The target is eukaryotic translation initiation factor 2D from the aphid Schizaphis graminum, possibly a single domain of the full protein. The binder is a nanobody of 126 residues.

Target sequence: MHRTEISVLNTDTKKNLKKKINNIEMTVNNRSGNKKVTLVNNLELYGVDVLKFSKECQHGVAASTTINDIPNAQNRQVQIQGSQVPFVYKLLTDQYKIPAKFIRGHETYIKKQKK

Starting nanobody: QVQLQESGGGLVMTGGSLRLSCAVSGRTSSIYTVAWFRQAPGKEREFVSGMILIDDITYSADSVKDRFTISRDKTKNTVYLQMNSLKPEDTAVYYCAASTRILGPPNATVGLFDYWGQGTQVTVSS

Predicted starting complex, target first:
Amino acid sequence: MHRTEISVLNTDTKKNLKKKINNIEMTVNNRSGNKKVTLVNNLELYGVDVLKFSKECQHGVAASTTINDIPNAQNRQVQIQGSQVPFVYKLLTDQYKIPAKFIRGHETYIKKQKK
Amino acid sequence: QVQLQESGGGLVMTGGSLRLSCAVSGRTSSIYTVAWFRQAPGKEREFVSGMILIDDITYSADSVKDRFTISRDKTKNTVYLQMNSLKPEDTAVYYCAASTRILGPPNATVGLFDYWGQGTQVTVSS
Repeated sequence: MHRTEISVLNTDTKKNLKKKINNIEMTVNNRSGNKKVTLVNNLELYGVDVLKFSKECQHGVAASTTINDIPNAQNRQVQIQGSQVPFVYKLLTDQYKIPAKFIRGHETYIKKQKK
Repeated sequence: QVQLQESGGGLVMTGGSLRLSCAVSGRTSSIYTVAWFRQAPGKEREFVSGMILIDDITYSADSVKDRFTISRDKTKNTVYLQMNSLKPEDTAVYYCAASTRILGPPNATVGLFDYWGQGTQVTVSS
């Protein structure tokens, strides 16, 4: 039997960085202009129904959502208009009960969000 | 392919104990969650206890969490269910199930498990 390491493989870089693709990842990208989108990957690996999750985000932050098929990926990505990492993190941990160790993208971004 | 084989079921008196085993074989490198479900006659299959294999994170249904413990032997591909203080309502066929997903408590549902064993009968008598 093979054990899969969590998020950061046996390194002191787990604070900042590169991790196995088996974590839920949240990123905020700039679109053209000043518009931002929040991308959430690997939800289906954790048993999350992306259709239901997308609707919860849409209603919770009053923003449009899209479900993207990612080439060569085994699960779909949810895209949310705006910078929505704090909402997404709380939804995943409080409602979906996903342990924080399996979620990436909230540590640094939440601090910036307070500005 | 992944194969699961349960063993350890049987007849036991109220208050007794049993340990179930689930041998996991085949292409096991992508299995992240193993769980026990049970089905009593005339009832739907229900979740009992589960383990996320990455860090051996365990969780159990409220009805059994003080009496049942899921564990595994890290040197074998075997997951166990230790059942203590057994009651007649624990009578059921117990199934081992495995998933390629990392499933916590809200997602411990039948439809999210990809592989199933054939079941082992547990009967608890007065």

The site includes two stretches of the target, Glu44 to Gly47 and Tyr96 to Phe102, each running from a helix into a loop. The nanobody's CDR3 lies along the first and reaches target Tyr96 and Lys97. In CDR2, Ile54 and Ile57 rest on target Phe102, and Asp55 forms a salt bridge with target Lys101. Residues are numbered sequentially along each chain, not by an antibody convention.

All structures and outcomes here come from computation, not from measurement. Each mutant is compared with the parent sequence, meaning the best design up to that point.

## Mutant 1: position 31

One would expect the isoleucine 31 to leucine mutant to bind the target more tightly than the parent sequence. In CDR1, Ile31 has no stable contact, and Leu31 only grazes target Leu9. Meanwhile, binder Asn107 stops resting against target Gly47. These small changes do not explain the gain. Leu31 is carried forward.

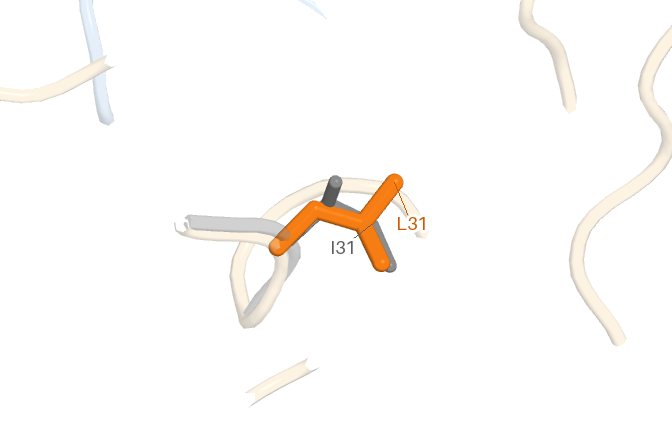
Isoleucine 31 to leucine, with the old side chain in gray laid onto the new pose and the new one in orange; target residues, blue in these close-ups, are too distant to be drawn here. Dashes in these pictures mark polar contacts in a single prediction; the discussion ignores those that don't recur across predictions.

## Mutant 2: positions 101 and 102

Two substitutions are made in CDR3, arginine 101 to leucine and isoleucine 102 to alanine, and predicted binding improves. Leu101 gives up arginine's hydrogen bond to the backbone of target Glu44 but stays against target Leu45. Ala102 loses side-chain contact with Leu45, while keeping the backbone-to-backbone hydrogen bond to it and the contact with target Tyr46.

The nanobody also repositions. Its Leu31 backbone now bonds to target Lys19, and its Tyr32 lies against Lys19 and bonds to the backbone of target Lys20. Smaller CDR3 side chains may let CDR1 settle onto this loop, although neither substitution can be credited alone. Both are kept.

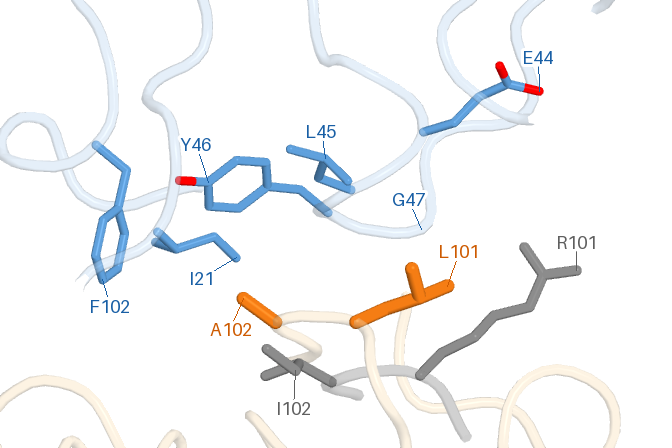
Arginine 101 to leucine and isoleucine 102 to alanine, with target Ile21, Glu44 to Gly47, and Phe102.

## Mutant 3: position 104

Glycine 104 to phenylalanine merits attention because it strengthens modelled binding. Glycine, lacking a side chain, makes no lasting contact from this CDR3 position. The new ring nestles among target Tyr46, Ile98, Pro99 and Phe102, and binder Asn107 gains a hydrogen bond to the backbone of target Gly47. Covering this hydrophobic patch, which joins the two stretches of the site, is the likely source of the gain. Phe104 joins the parent sequence.

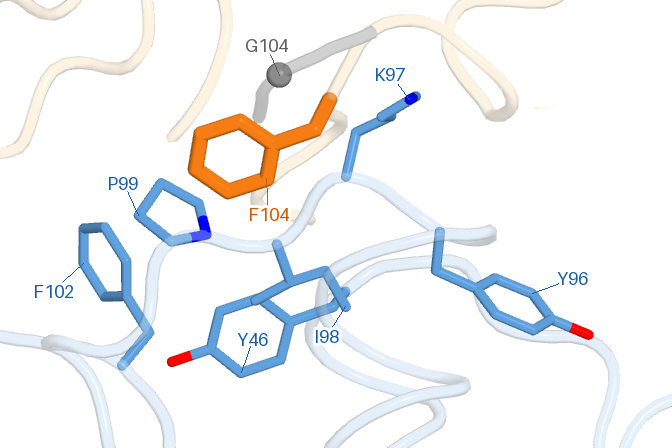
Glycine 104 to phenylalanine, with target Tyr46, Tyr96 to Pro99, and Phe102.

## Mutant 4: position 114

Relative to the parent sequence, aspartate 114 to asparagine probably binds about the same. Neither side chain at this CDR3 position holds a contact with the target, so removing the charge appears to matter little. Asp114 stays.

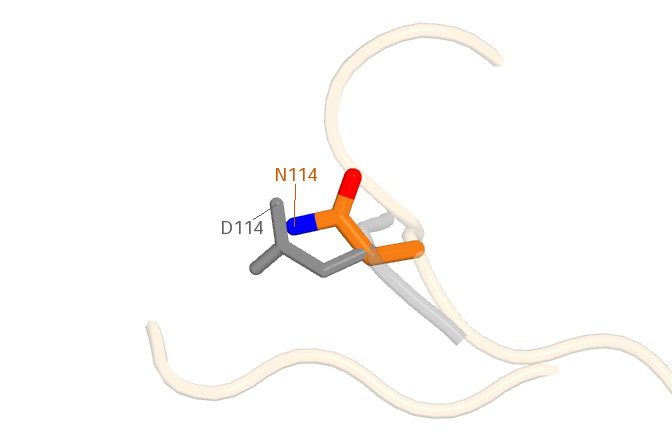
Aspartate 114 to asparagine, with no target residue near enough to draw.

## Mutant 5: position 29

Incorporating serine 29 to aspartate is predicted to leave affinity essentially unaltered. Both residues hydrogen-bond to target Lys19 through the CDR1 backbone. An acid near a lysine might suggest a salt bridge, but none appears. The parent sequence is unchanged.

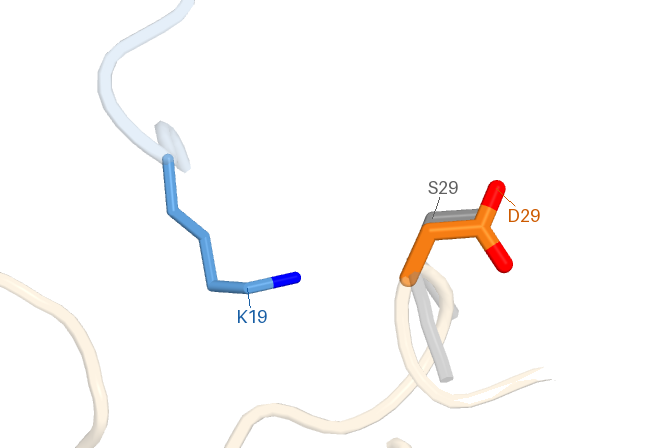
Serine 29 to aspartate, beside target Lys19.

## Mutant 6: position 30

One would expect the serine 30 to lysine mutant to bind about as tightly as the parent sequence. Either residue merely brushes target Lys19. A flexible lysine at the edge of the interface can presumably keep its charge in solvent. Ser30 is retained.

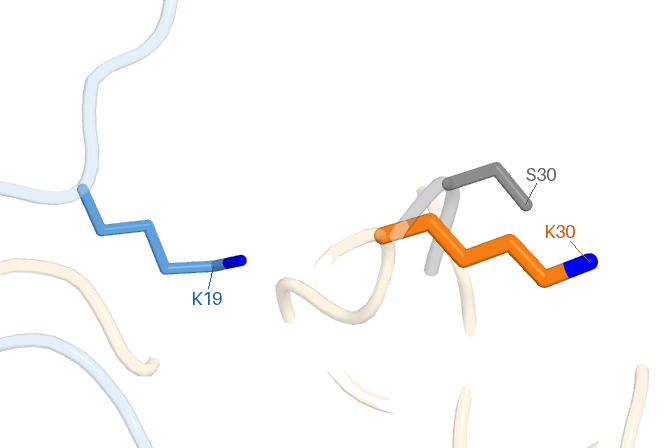
Serine 30 to lysine, beside target Lys19.

## Mutant 7: position 103

Leucine 103 is changed to aspartate, and predicted binding declines steeply. Leu103 in CDR3 makes only light contact with target Tyr46 and Gly47, yet the mutant cannot be placed reliably on the target. A carboxylate may be costly to strip of water beside the hydrophobic patch, or it may disturb the loop that presents binder Phe104. Leu103 stays.

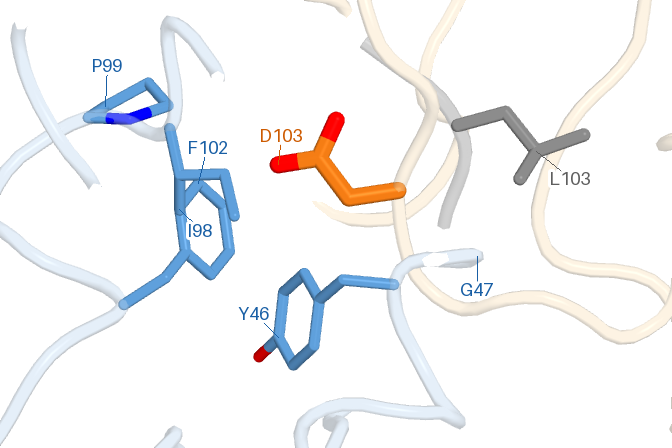
Leucine 103 to aspartate, laid onto the parent pose, with target Tyr46, Gly47, Ile98, Pro99 and Phe102.

## Mutant 8: positions 54 and 55

The pairing of isoleucine 54 to phenylalanine with aspartate 55 to asparagine merits attention because it severely impairs modelled binding. In the parent, Ile54 fits between target Lys19 to Ile21 and Phe102, and Asp55 pairs with target Lys101. The mutant has no dependable binding mode. The ring may be too bulky, and neutral asparagine cannot form the salt bridge, but the two effects cannot be separated. Neither substitution is kept.

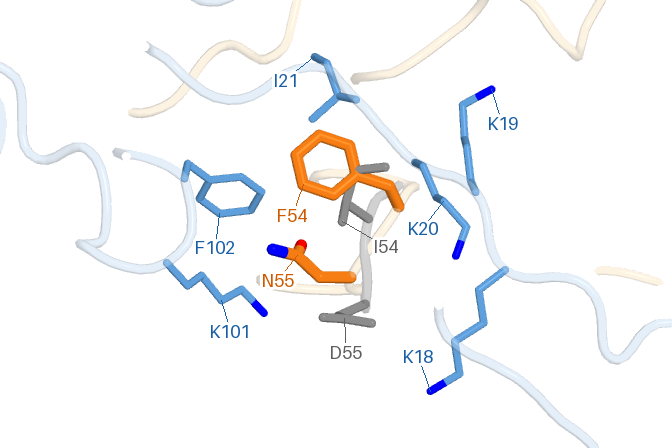
Isoleucine 54 to phenylalanine and aspartate 55 to asparagine, laid onto the parent pose, with target Lys18 to Ile21, Lys101 and Phe102.

## Mutant 9: position 107

Relative to the parent sequence, asparagine 107 to serine probably binds much the same. Asn107 in CDR3 hydrogen-bonds to the backbones of target Tyr46 and Gly47. Serine loses the bond to Tyr46 but keeps the one to Gly47 and sits against that residue, which seems to suffice. The parent keeps Asn107.

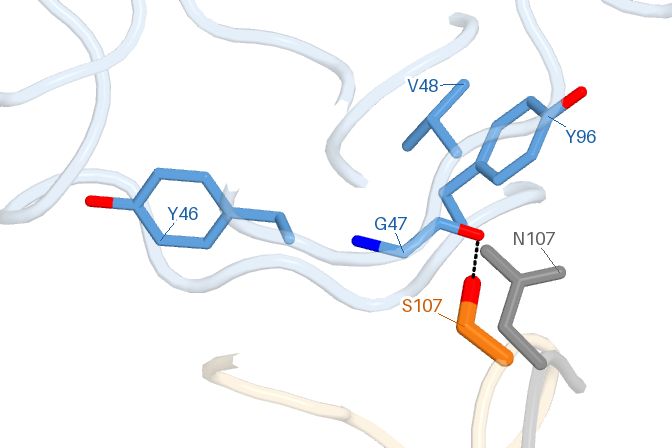
Asparagine 107 to serine, with target Tyr46, Gly47, Val48 and Tyr96.

## Mutant 10: position 104

Incorporating phenylalanine 104 to tyrosine is predicted to reduce affinity sharply. Phe104 is surrounded by target Tyr46, Ile98, Pro99 and Phe102, and with tyrosine no trustworthy complex emerges. The only addition is a hydroxyl, so the patch probably lacks either room for it or a hydrogen-bonding partner. Phe104 stays.

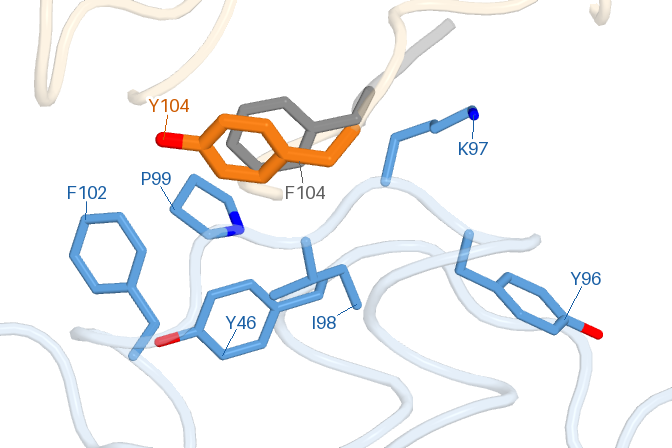
Phenylalanine 104 to tyrosine, with target Tyr46, Tyr96 to Pro99, and Phe102.

## Mutant 11: positions 29, 32 and 107

With serine 29 to isoleucine, tyrosine 32 to histidine and asparagine 107 to lysine, one would expect far weaker binding than the parent's. The nanobody shifts, and the backbone bonds from its positions 29 and 31 to target Lys19 disappear. Whereas Tyr32 spans target Lys19 to Ile21 and bonds to the Lys20 backbone, the smaller His32 reaches only Ile21. Lys107 loses asparagine's hydrogen bonds, and binder Leu112 leaves target Gly47. Loosening both CDR1 and CDR3 plausibly explains the loss, though no single substitution can be blamed. All three are discarded.

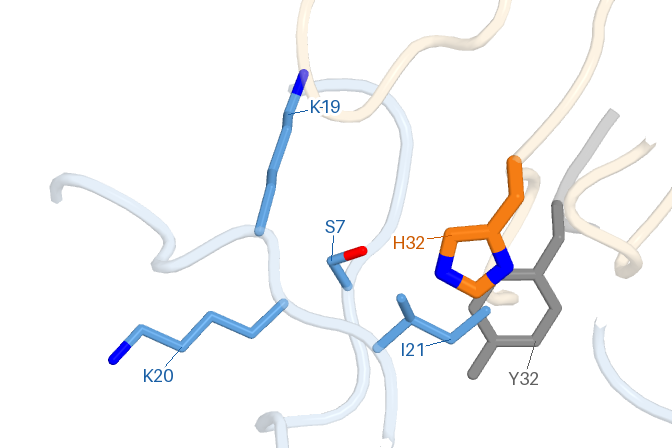
Tyrosine 32 to histidine, with target Ser7 and Lys19 to Ile21.

## Mutant 12: position 31

Leucine 31 is changed to glutamate, and computed binding declines. Leu31 bonds through its backbone to target Lys19, whereas Glu31 only skims target Val8 and Leu9 in a shifted pose. Binder Val24 and Leu53 gain contact with target Leu9, and binder Tyr32 with target Ile6. However, binder Ser29 loses Lys19 and binder Ile54 loses target Ile21. A side chain can thus apparently matter by positioning a loop, even when the backbone makes the contact. Leu31 stays.

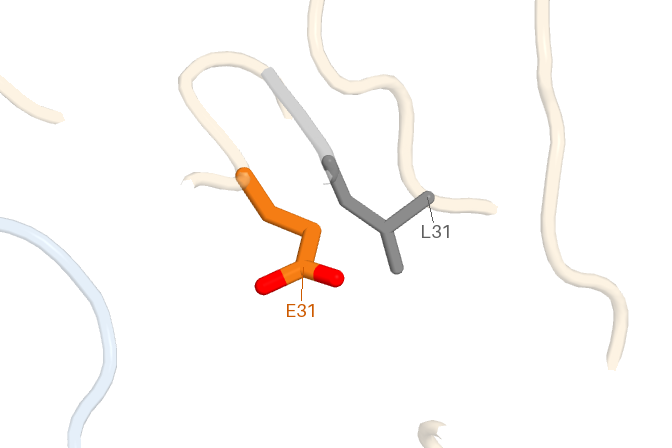
Leucine 31 to glutamate, with no target residue within drawing distance.

## Mutant 13: positions 54, 102 and 107

The combination of isoleucine 54 to valine, alanine 102 to valine and asparagine 107 to arginine merits attention because it weakens predicted binding. Val54 retains only target Ile21. Val102 keeps its backbone bond and adds contact with target Ile21 and Leu45. Arg107 lies along target Gly47, Val48 and Tyr96, trading asparagine's hydrogen bonds for one to the Tyr96 backbone.

The pose moves, bringing binder Tyr32 onto target Leu45 but pulling Phe104, Pro106 and Leu112 from target Ile98, Tyr96 and Gly47, respectively. Added bulk at 102 or 107 may lever CDR3 out of place. The parent sequence stands.

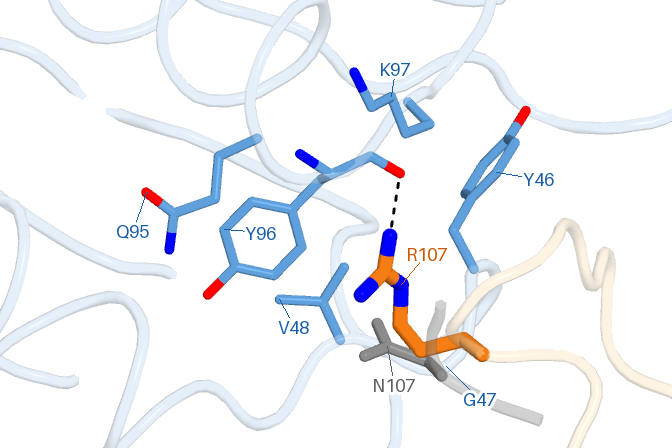
Asparagine 107 to arginine, with target Tyr46 to Val48 and Gln95 to Lys97.

## Mutant 14: positions 104 and 112

Relative to the parent sequence, phenylalanine 104 to tyrosine with leucine 112 to valine probably binds far worse. In the parent, Phe104 covers the hydrophobic patch and Leu112 rests on target Gly47; the mutant yields no convincing placement. Tyr104 alone has a similar effect, so little can be learned about Val112 except that it offers no rescue. Neither is kept.

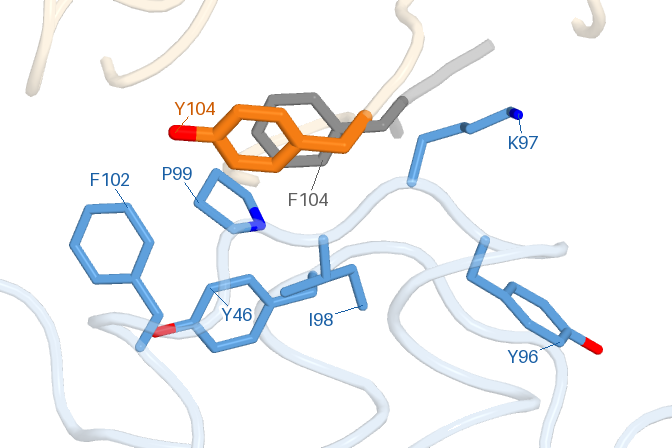
Phenylalanine 104 to tyrosine, with target Tyr46, Tyr96 to Pro99, and Phe102.

## Mutant 15: positions 29, 54 and 107

Incorporating serine 29 to aspartate, isoleucine 54 to valine and asparagine 107 to glutamine is predicted to boost affinity. Asp29 preserves the backbone bond to target Lys19. Val54 gives up target Lys19 and Lys20 but holds Ile21 and Phe102. Gln107 exchanges asparagine's hydrogen bonds for one to the backbone of target Tyr96, and lies against both Tyr96 and Gly47.

Asp29 alone makes little difference, and Val54 also occurs in the weaker mutant 13. Glutamine may help by reaching Tyr96 without arginine's bulk and charge, but its contribution is not isolated. All three are carried forward.

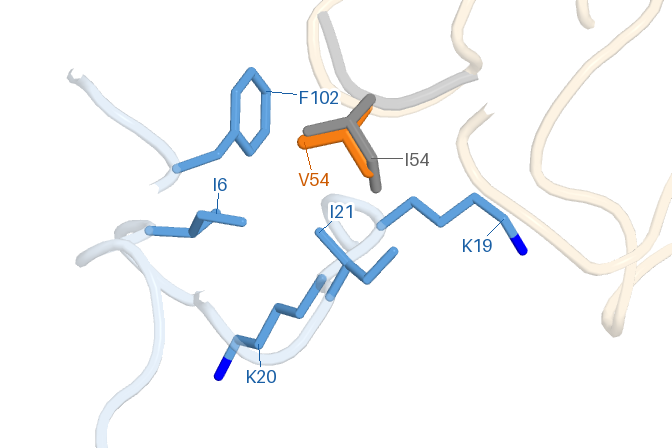
Isoleucine 54 to valine, with target Ile6, Lys19 to Ile21, and Phe102.

## What the target favors

Mutant 15 is the best design overall, with a confidently modelled interface and predicted binding far better than the starting nanobody's.

Final nanobody: QVQLQESGGGLVMTGGSLRLSCAVSGRTDSLYTVAWFRQAPGKEREFVSGMILVDDITYSADSVKDRFTISRDKTKNTVYLQMNSLKPEDTAVYYCAASTLALFPPQATVGLFDYWGQGTQVTVSS

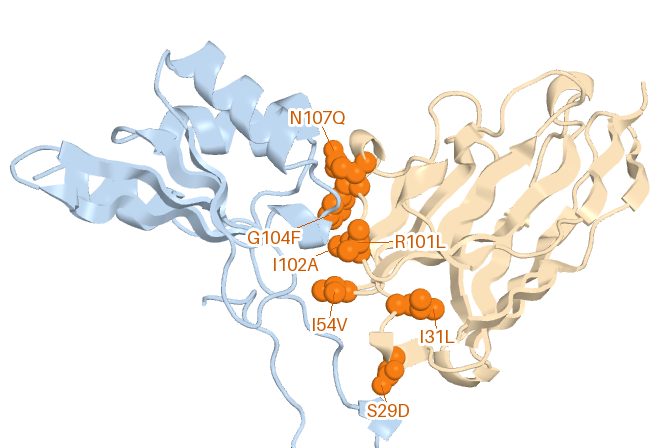
The final complex, with the target in pale blue, the binder in pale orange, and side chains that differ from the start as orange spheres.

The predictions favor phenylalanine at binder position 104, set against target Tyr46, Ile98, Pro99 and Phe102. Nearby, they favor Leu101 paired with a small Ala102, whose backbone bonds to target Leu45, and a nonpolar Leu103. Binder Pro106 and Leu112 cover target Tyr96 and Gly47, while position 107 suits a neutral polar side chain that can bond to the target backbone.

In CDR1, the favored arrangement has Leu31 and Tyr32 holding the target's Lys19 to Ile21 loop. In CDR2, it has a modest aliphatic residue at 54 against target Ile21 and Phe102, with Asp55 facing target Lys101. Binder positions 29, 30 and 114 tolerate the single substitutions tried.

The predictions argue against tyrosine at 104 and against acids at 31 or 103. They also disfavor, though only as parts of combinations, phenylalanine at 54, loss of the charge at 55, histidine at 32, valine at 102 and a long basic side chain at 107.